The starting design was a 94-residue minibinder that laid its β-strands against a largely helical patch of a bacterial transcriptional repressor.

Target: MTIEEKLVTALREKGMKITPQRRFIFQALEQKVDCHPTAEDIYSTVCQTLPDMSLTTVYNTLRELVGMGLLRQVDLGEGMTRFDPNTTTHHHLLCAKCGRLEDIYRQFRNISLPPDEAKGFIITNHQVIFEGICPDCQN

Starting design: DRTHVFLFLRLEDDPRGRTVKILVILTRRDGRYHPRAETPDGSPATASVRWDRRRNEVRITARHQGRIARVIAPLTSNPFLRVRGRLRPAGASQ

Folding the sequences together gives this model.
């Protein structure tokens, strides 16, 4: 089942409309599945086939998918939010020089924050990002 | 078709690096570029443009919530341009 088909099915199960604008966004997410695209990357892809696409529609659609658990949001700081249609638990490897982002699907067991380090927070999630230098940036 | 140029402006508006995003879309008609602006949240923004034909650059003034950004972007074969800049209060220079 493609990413587009999964997203359409999930929205229909919640009684939501599948507009042409949403379909093109889902197709762009499918095309860019290995790239961890930004909202701007999705917009650029869609407007080549649907030139009347608004930036607001792209952002709203991506935000809806994240809120429904159908899309993961990966925040790298400085407004560089990337999106990942693969919602299975996984971690990331980031090149500090070029920003290349890779998925890591190996589970790292026993990652927990000791209660005295939580500073009174209720801990709801964690994410592991390994920073390094990719082979292309090592020369 | 190169009748549209899309400038993704990424603008800093305080020392903490808070970022405002504005999309400026230039439509080429009658030998001139005509701008419009969009924001991710749909809040109002406006833009004006001057096209330096000799350098093939566009000079954009974008306005959002009483603040102004001025940016310069060279035009290329890629119609999707990413431009960084700074938002400043509109009346600060008076």
């Amino acid at each position: 089942m493609t990413i587009e088909e999964k997203l359409v099915t999930a929205l229909r199960e919640k009684g939501m409309k599948i507009t042409p604008q949403r379909r093109f966004i889902f197709q762009a997410l499918e095309q860019k599945v290995d790239c961890h695209p930004t909202a701007e990357d999705i917009y650029s892809t869609v407007c080549q086939t649907l030139p009347d696409m608004s930036l607001t529609t792209v952002y709203n659609t991506l935000r809806e998918l994240v809120g429904m658990g159908l899309l993961r949001q990966v925040d790298l700081g400085e407004g560089m939010t990337r999106f990942d249609p693969n919602t299975t638990t996984h971690h990331h490897l980031l090149c500090a020089k070029c920003g290349r982002l890779e998925d890591i699907y190996r589970q790292f067991r026993n990652i927990s924050l000791p209660p005295d380090e939580a500073k009174g927070f209720i801990i709801t999630n964690h994410q592991v990002i390994f920073e390094g230098i990719c082979p292309d940036c090592q020369n | 078709d190169r009748t549209h140029v899309f400038l993704f402006l990424r603008l800093e508006d305080d020392p903490r690096g808070r970022t405002v995003k504005i999309l400026v879309i230039l439509t080429r008609r009658d030998g001139r570029y005509h701008p419009r602006a969009e924001t991710p949240d749909g809040s109002p923004a406006t833009a004006s443009v001057r096209w330096d034909r000799r350098r093939n650059e566009v000079r954009i003034t974008a306005r959002h919530q009483g603040r102004i950004a001025r940016v310069i972007a060279p035009l290329t074969s890629n119609p999707f341009l990413r431009v960084r800049g700074r938002l400043r209060p509109a009346g600060a220079s008076q």

Structures were modelled, and every effect on binding described here came from calculation rather than experiment.

The binder's Phe6, Phe8 and Leu23 gathered around target Tyr43, with Phe80 further along the same helix. Binder Lys21 and Arg82 formed salt bridges to target Glu40 and Asp41, and binder Arg10 reached the target loop at Glu78. Binder residues 38 to 40 lay against target Ser54, Leu55, Thr56 and Tyr59. Each mutant was compared with the parent, the best design at that point.

Pro40Phe replaced a binder loop residue that rested on target Leu55 and Tyr59. Introducing it sharply decreased predicted affinity, and the mutant could not be placed reliably on the target. The phenyl ring was probably too bulky, and the loop may also have needed proline's rigidity.

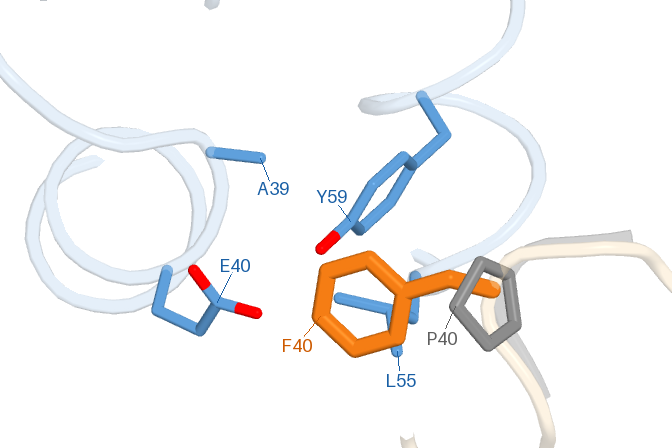
Pro40Phe laid onto the parent's pose near target Leu55 and Tyr59, with the old side chain gray, the new one orange and target residues blue. Only one of the repeated predictions is pictured each time, with dashes for its possible hydrogen bonds; only those that persist from model to model count as bonds in the text.

Phe80Leu changed a strand residue lying across target Ser44, Cys47 and Gln48. The variant was predicted to be affinity-lowering, and its docking was uncertain. Leucine kept the hydrophobic character but presumably covered less of the helix than the flat ring had.

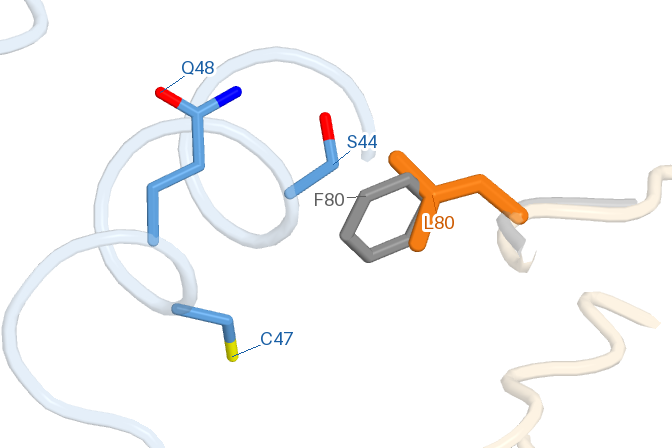
Phe80Leu beside target Ser44, Cys47 and Gln48.

Val49Ala trimmed a strand residue with no persistent target contact. Swapping it in gave a stronger predicted binder, which became the parent. Alanine made no lasting contact either, so the interface offered no explanation.

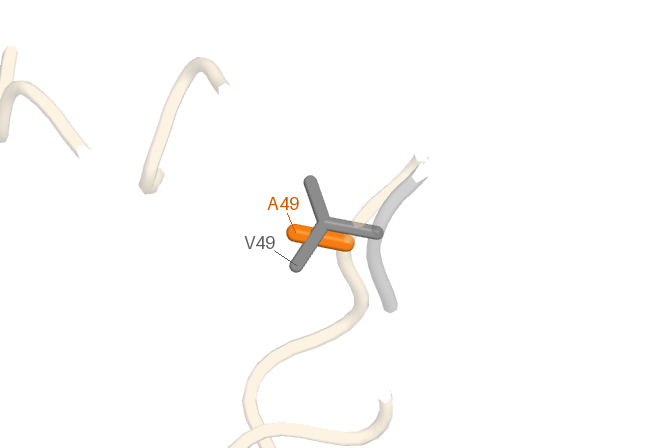
Val49Ala, with no target residue close enough to draw.

Glu38Trp replaced a strand residue that touched target Ser54 and hydrogen-bonded to the backbone of target Leu55. In silico, it lowered affinity greatly. No dependable complex emerged; the indole probably crowded this spot and could not stand in for a carboxylate accepting a backbone hydrogen bond.

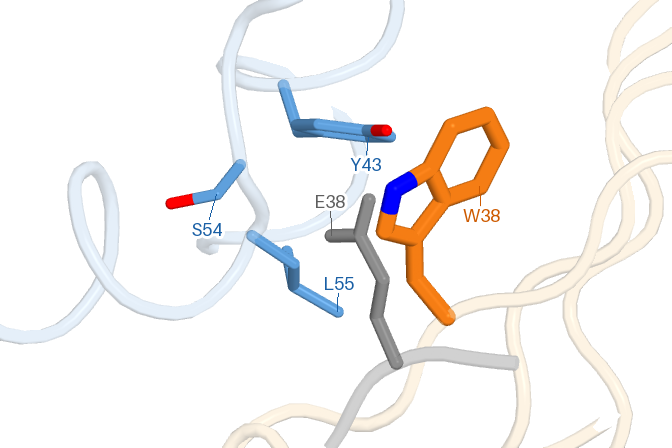
Glu38Trp near target Tyr43, Ser54 and Leu55.

Thr19Ile altered a second-strand position that did not consistently reach the target. Introducing it increased predicted affinity, and it was carried forward. Isoleucine also lacked a steady contact. It suits β-strands and may have stabilized the sheet, but that was conjecture.

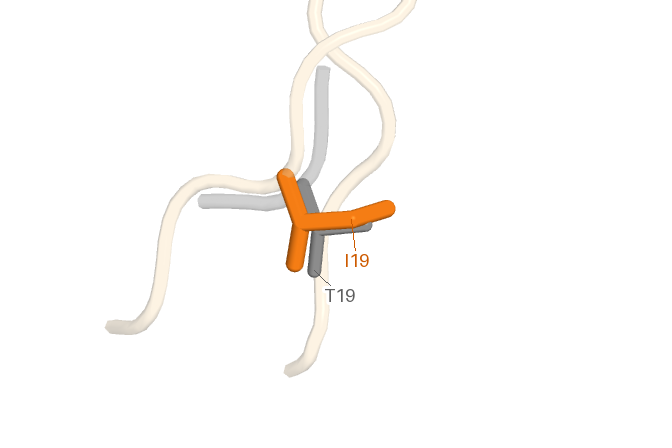
Thr19Ile, with no target residue within drawing range.

Phe8Tyr + Ile19Thr added a hydroxyl to the ring contacting target Glu40 and Tyr43, and restored threonine at the non-contacting position 19. The variant was computed to be strongly affinity-lowering, with no well-defined binding mode. Earlier designs had docked with Thr19, so suspicion fell mainly on Tyr8, whose hydroxyl may have lacked room or a partner.

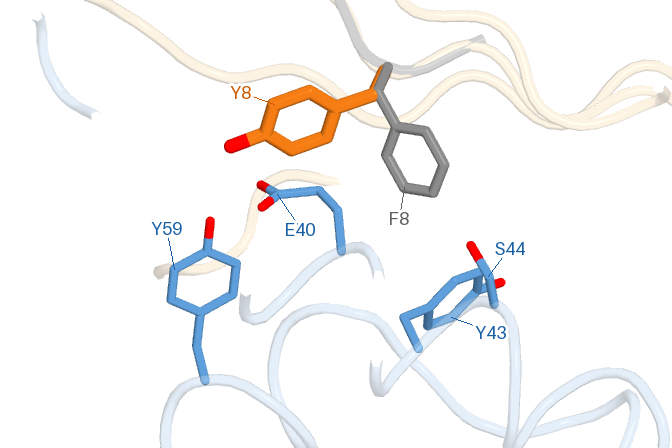
Phe8Tyr overlaid on the parent's pose among target Glu40, Tyr43, Ser44 and Tyr59.

Phe8Arg + Lys21Arg changed the same ring together with the lysine that paired with target Glu40 and hydrogen-bonded to target Tyr59 and the Gly79 backbone. Swapping these in left a far weaker predicted binder whose position was unresolved. Extra positive charge near the target's Glu40 evidently did not suffice. Losing the ring or fitting a broad guanidinium into lysine's place could each have been responsible.

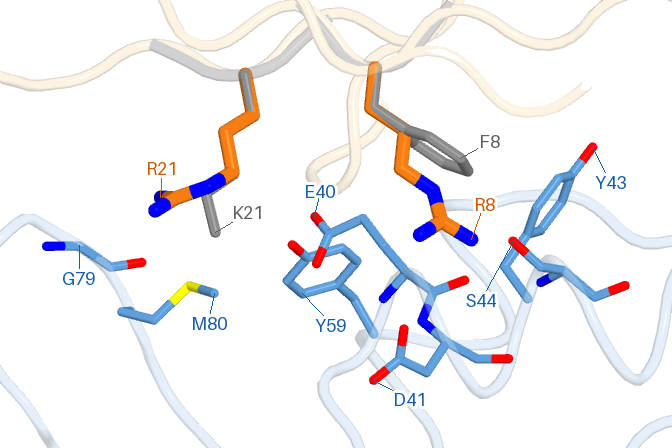
Phe8Arg + Lys21Arg overlaid on the parent's pose near target Glu40, Tyr43, Tyr59 and Gly79.

Ile19Tyr + Leu87Met replaced two strand residues, neither in steady contact with the target. In silico, the pair raised affinity, and this mutant became the parent. Tyr19 now leaned on target Glu78 and Gly79, while binder Arg10 lost its packing against that glutamate and Met87 made no lasting contact. Covering the loop plausibly helped, though the replacements were not separated.

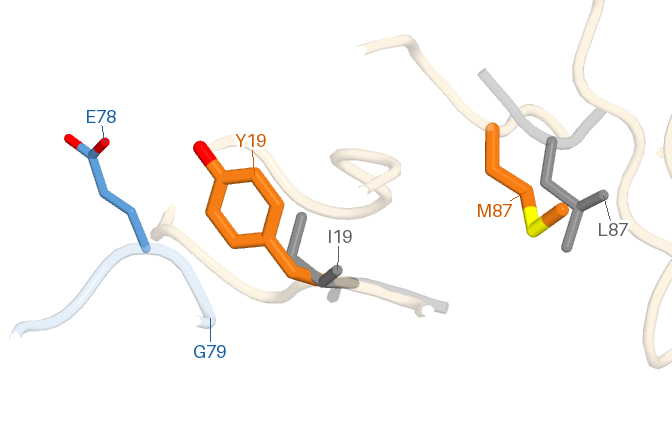
Ile19Tyr + Leu87Met, with target Glu78 and Gly79.

Phe80Leu was then tried in this parent, where the ring still spanned target Ser44, Cys47 and Gln48. Introducing it decreased predicted affinity steeply, and docking was again unreliable. The changes elsewhere had apparently not relieved the need for a broad side chain here.

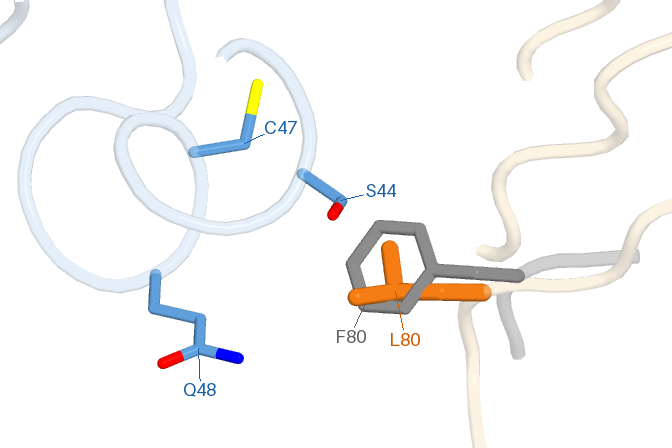
Phe80Leu in the newer parent, beside target Ser44, Cys47 and Gln48.

Thr3Val + Tyr19Ile + Arg28Pro changed two non-contacting strand residues and the tyrosine on target Glu78 and Gly79. The variant was predicted to be affinity-enhancing and became the parent. Ile19 now maintained the loop contact, while Val3 and Pro28 had no steady partners. Binder His4 gained a hydrogen bond to target Tyr43 and packing against Tyr43 and Cys47. Meanwhile, binder Phe6 let go of Cys47, Phe8 left Tyr43, and Arg10 lost its bond to the Glu78 backbone. The sheet seemed to have settled differently, but no single replacement could be credited.

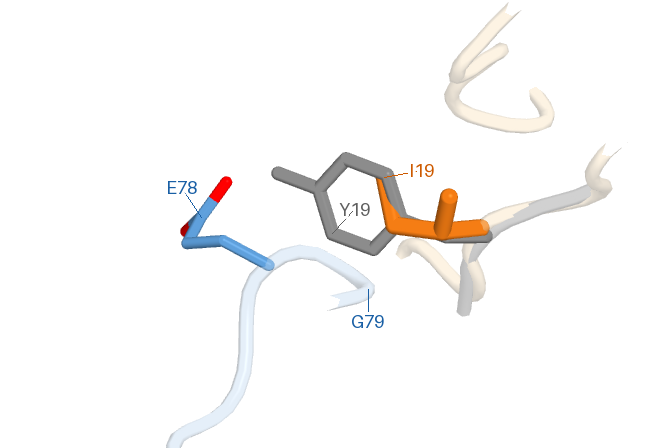
Tyr19Ile against target Glu78 and Gly79.

Lys21Pro removed the amine linking target Glu40, Tyr59 and Gly79. Swapping it in produced a weaker predicted binder. Proline only grazed the target's Glu40 and Tyr59, and binder Arg84 lost a hydrogen bond it had by then formed to the target Glu78 backbone. Loss of the lysine's polar network was the likely cause, perhaps compounded by proline distorting the strand.

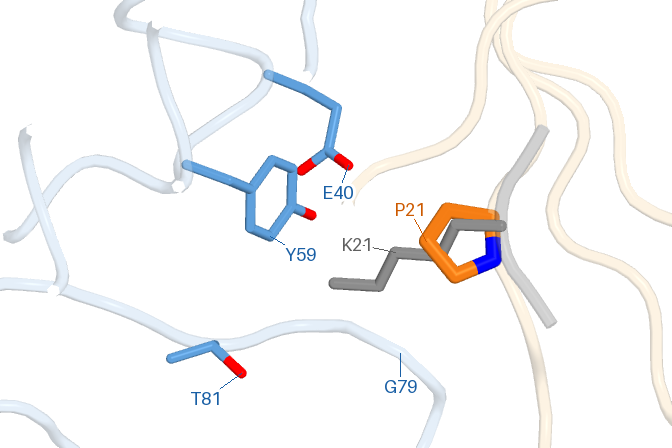
Lys21Pro near target Glu40, Tyr59, Gly79 and Thr81.

Ile68Thr made a non-contacting strand residue more polar. In silico, it left affinity essentially unaltered, and the parent was retained. Threonine also stayed off the interface, and its β-branching probably suited the strand about as well.

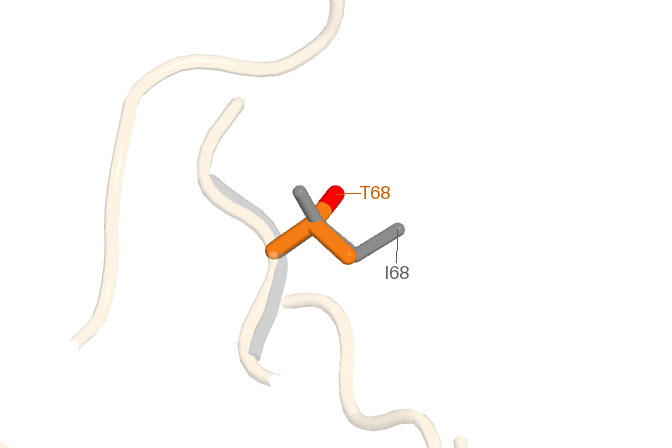
Ile68Thr, with no target residue near enough to show.

Arg10Glu + Phe80Leu + Arg82Phe replaced the arginines then paired with target Glu78 and Asp41, along with the ring on target Ser44, Cys47 and Gln48. Introducing them greatly decreased predicted affinity. Both salt bridges vanished: Glu10 had no steady partner and Phe82 rested on target Glu40. Leu80 kept only target Ser44, binder His4 slipped off Cys47, and Arg84 lost its backbone bond. Phe80Leu had been unfavorable alone, so the added cost of removing positive charge from this acidic surface was plausible but unproven.

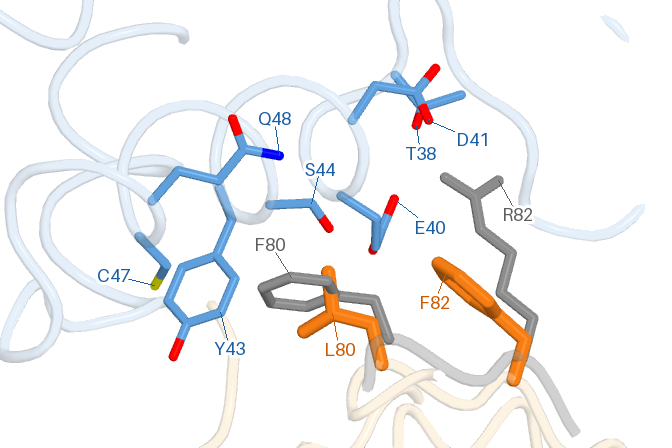
Phe80Leu and Arg82Phe near target Glu40, Asp41, Ser44, Cys47 and Gln48.

Phe6His + Leu23Met + Arg84Tyr changed the ring on target Glu40 and Tyr43, the leucine on target Tyr43 and Leu55, and the arginine bonded to the target Glu78 backbone. The variant was computed to be markedly affinity-lowering. His6 and Met23 kept their predecessors' partners, but Tyr84 made no steady contact and binder His4 lost target Cys47. The missing hydrogen bond or poorer hydrophobic packing around the target's Tyr43 could have been to blame.

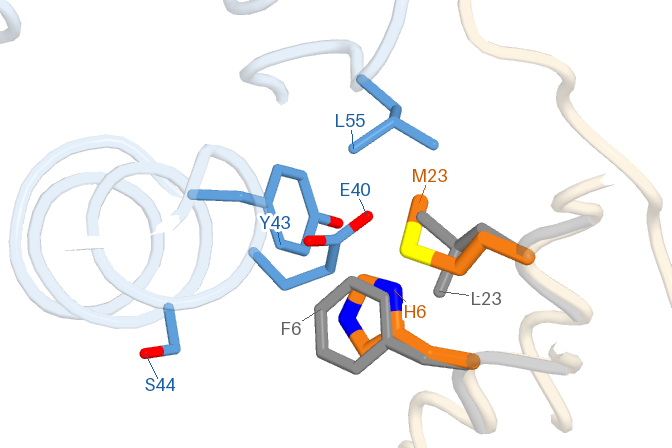
Phe6His and Leu23Met around target Glu40, Tyr43 and Leu55.

Phe6Asn altered only the ring on target Glu40 and Tyr43. Swapping it in left a much weaker predicted binder. Asn6 kept Glu40 but lost Tyr43, and binder His4 and Phe80 lost target Cys47 and Gln48, respectively. A new hydrogen bond from binder Arg82 to target Thr38 did not compensate. With the histidine mutant, this suggested that position 6 needed a large nonpolar ring.

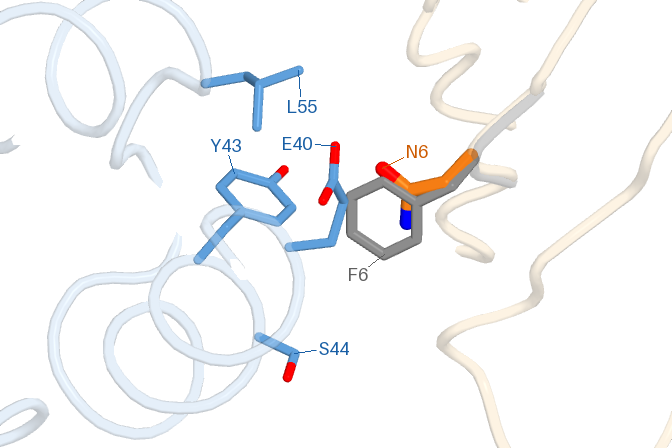
Phe6Asn beside target Glu40, Tyr43, Ser44 and Leu55.

Arg2Gln + Ile25Arg + Phe80Met replaced a loop arginine that touched target Pro51 and bonded to its backbone, an isoleucine just brushing target Tyr43, and the ring on target Ser44, Cys47 and Gln48. In silico, the combination lowered affinity. Arg25 gained hydrogen bonds to target Tyr43 and the Met53 backbone, but Gln2 disengaged, Met80 kept only Ser44, and binder His4 lost Cys47. Those losses apparently outweighed the new bonds, with methionine covering the helix as sparsely as leucine had.

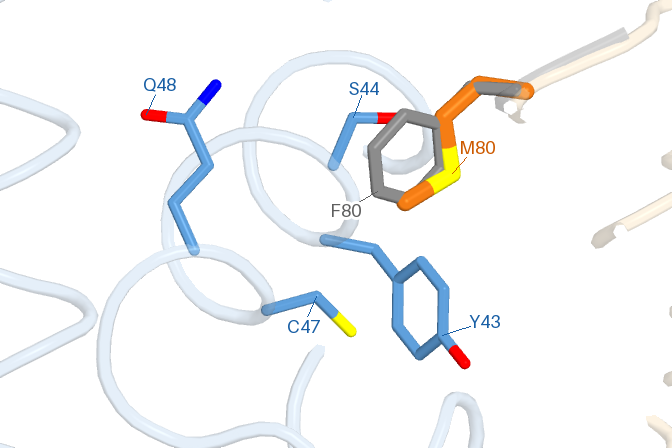
Phe80Met near target Tyr43, Ser44, Cys47 and Gln48.

The best design overall carried Thr3Val + Thr19Ile + Arg28Pro + Val49Ala + Leu87Met. It was predicted to bind far better than the start, with a confidently modelled interface, although only Ile19 among the new residues steadily touched the target.

Final design: DRVHVFLFLRLEDDPRGRIVKILVILTPRDGRYHPRAETPDGSPATASARWDRRRNEVRITARHQGRIARVIAPLTSNPFLRVRGRMRPAGASQ

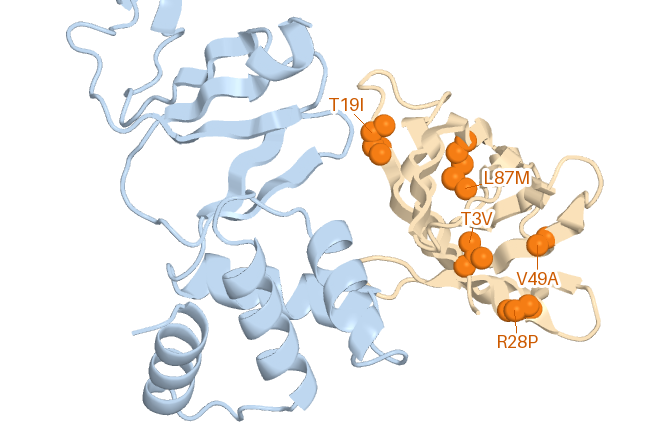
The final complex, with the target pale blue, the binder pale orange and side chains differing from the start as orange spheres.

Against this target, the predictions favored a binder with phenylalanines at 6 and 80, and probably 8, covering the target helix from Glu40 to Gln48, supported by binder His4 and Leu23. They favored retaining Lys21 for target Glu40, Tyr59 and Gly79, Glu38 and Pro40 beside target Leu55, and isoleucine or tyrosine at 19 for the target's Glu78 loop. Binder arginines at 2, 10, 82 and 84 also appeared worth keeping, although each was only replaced in combination. The changes to avoid were smaller or more polar substitutes for the phenylalanines, bulky aromatics at binder positions 38 and 40, proline at 21 and, less certainly, loss of positive charge opposite the target's acidic residues.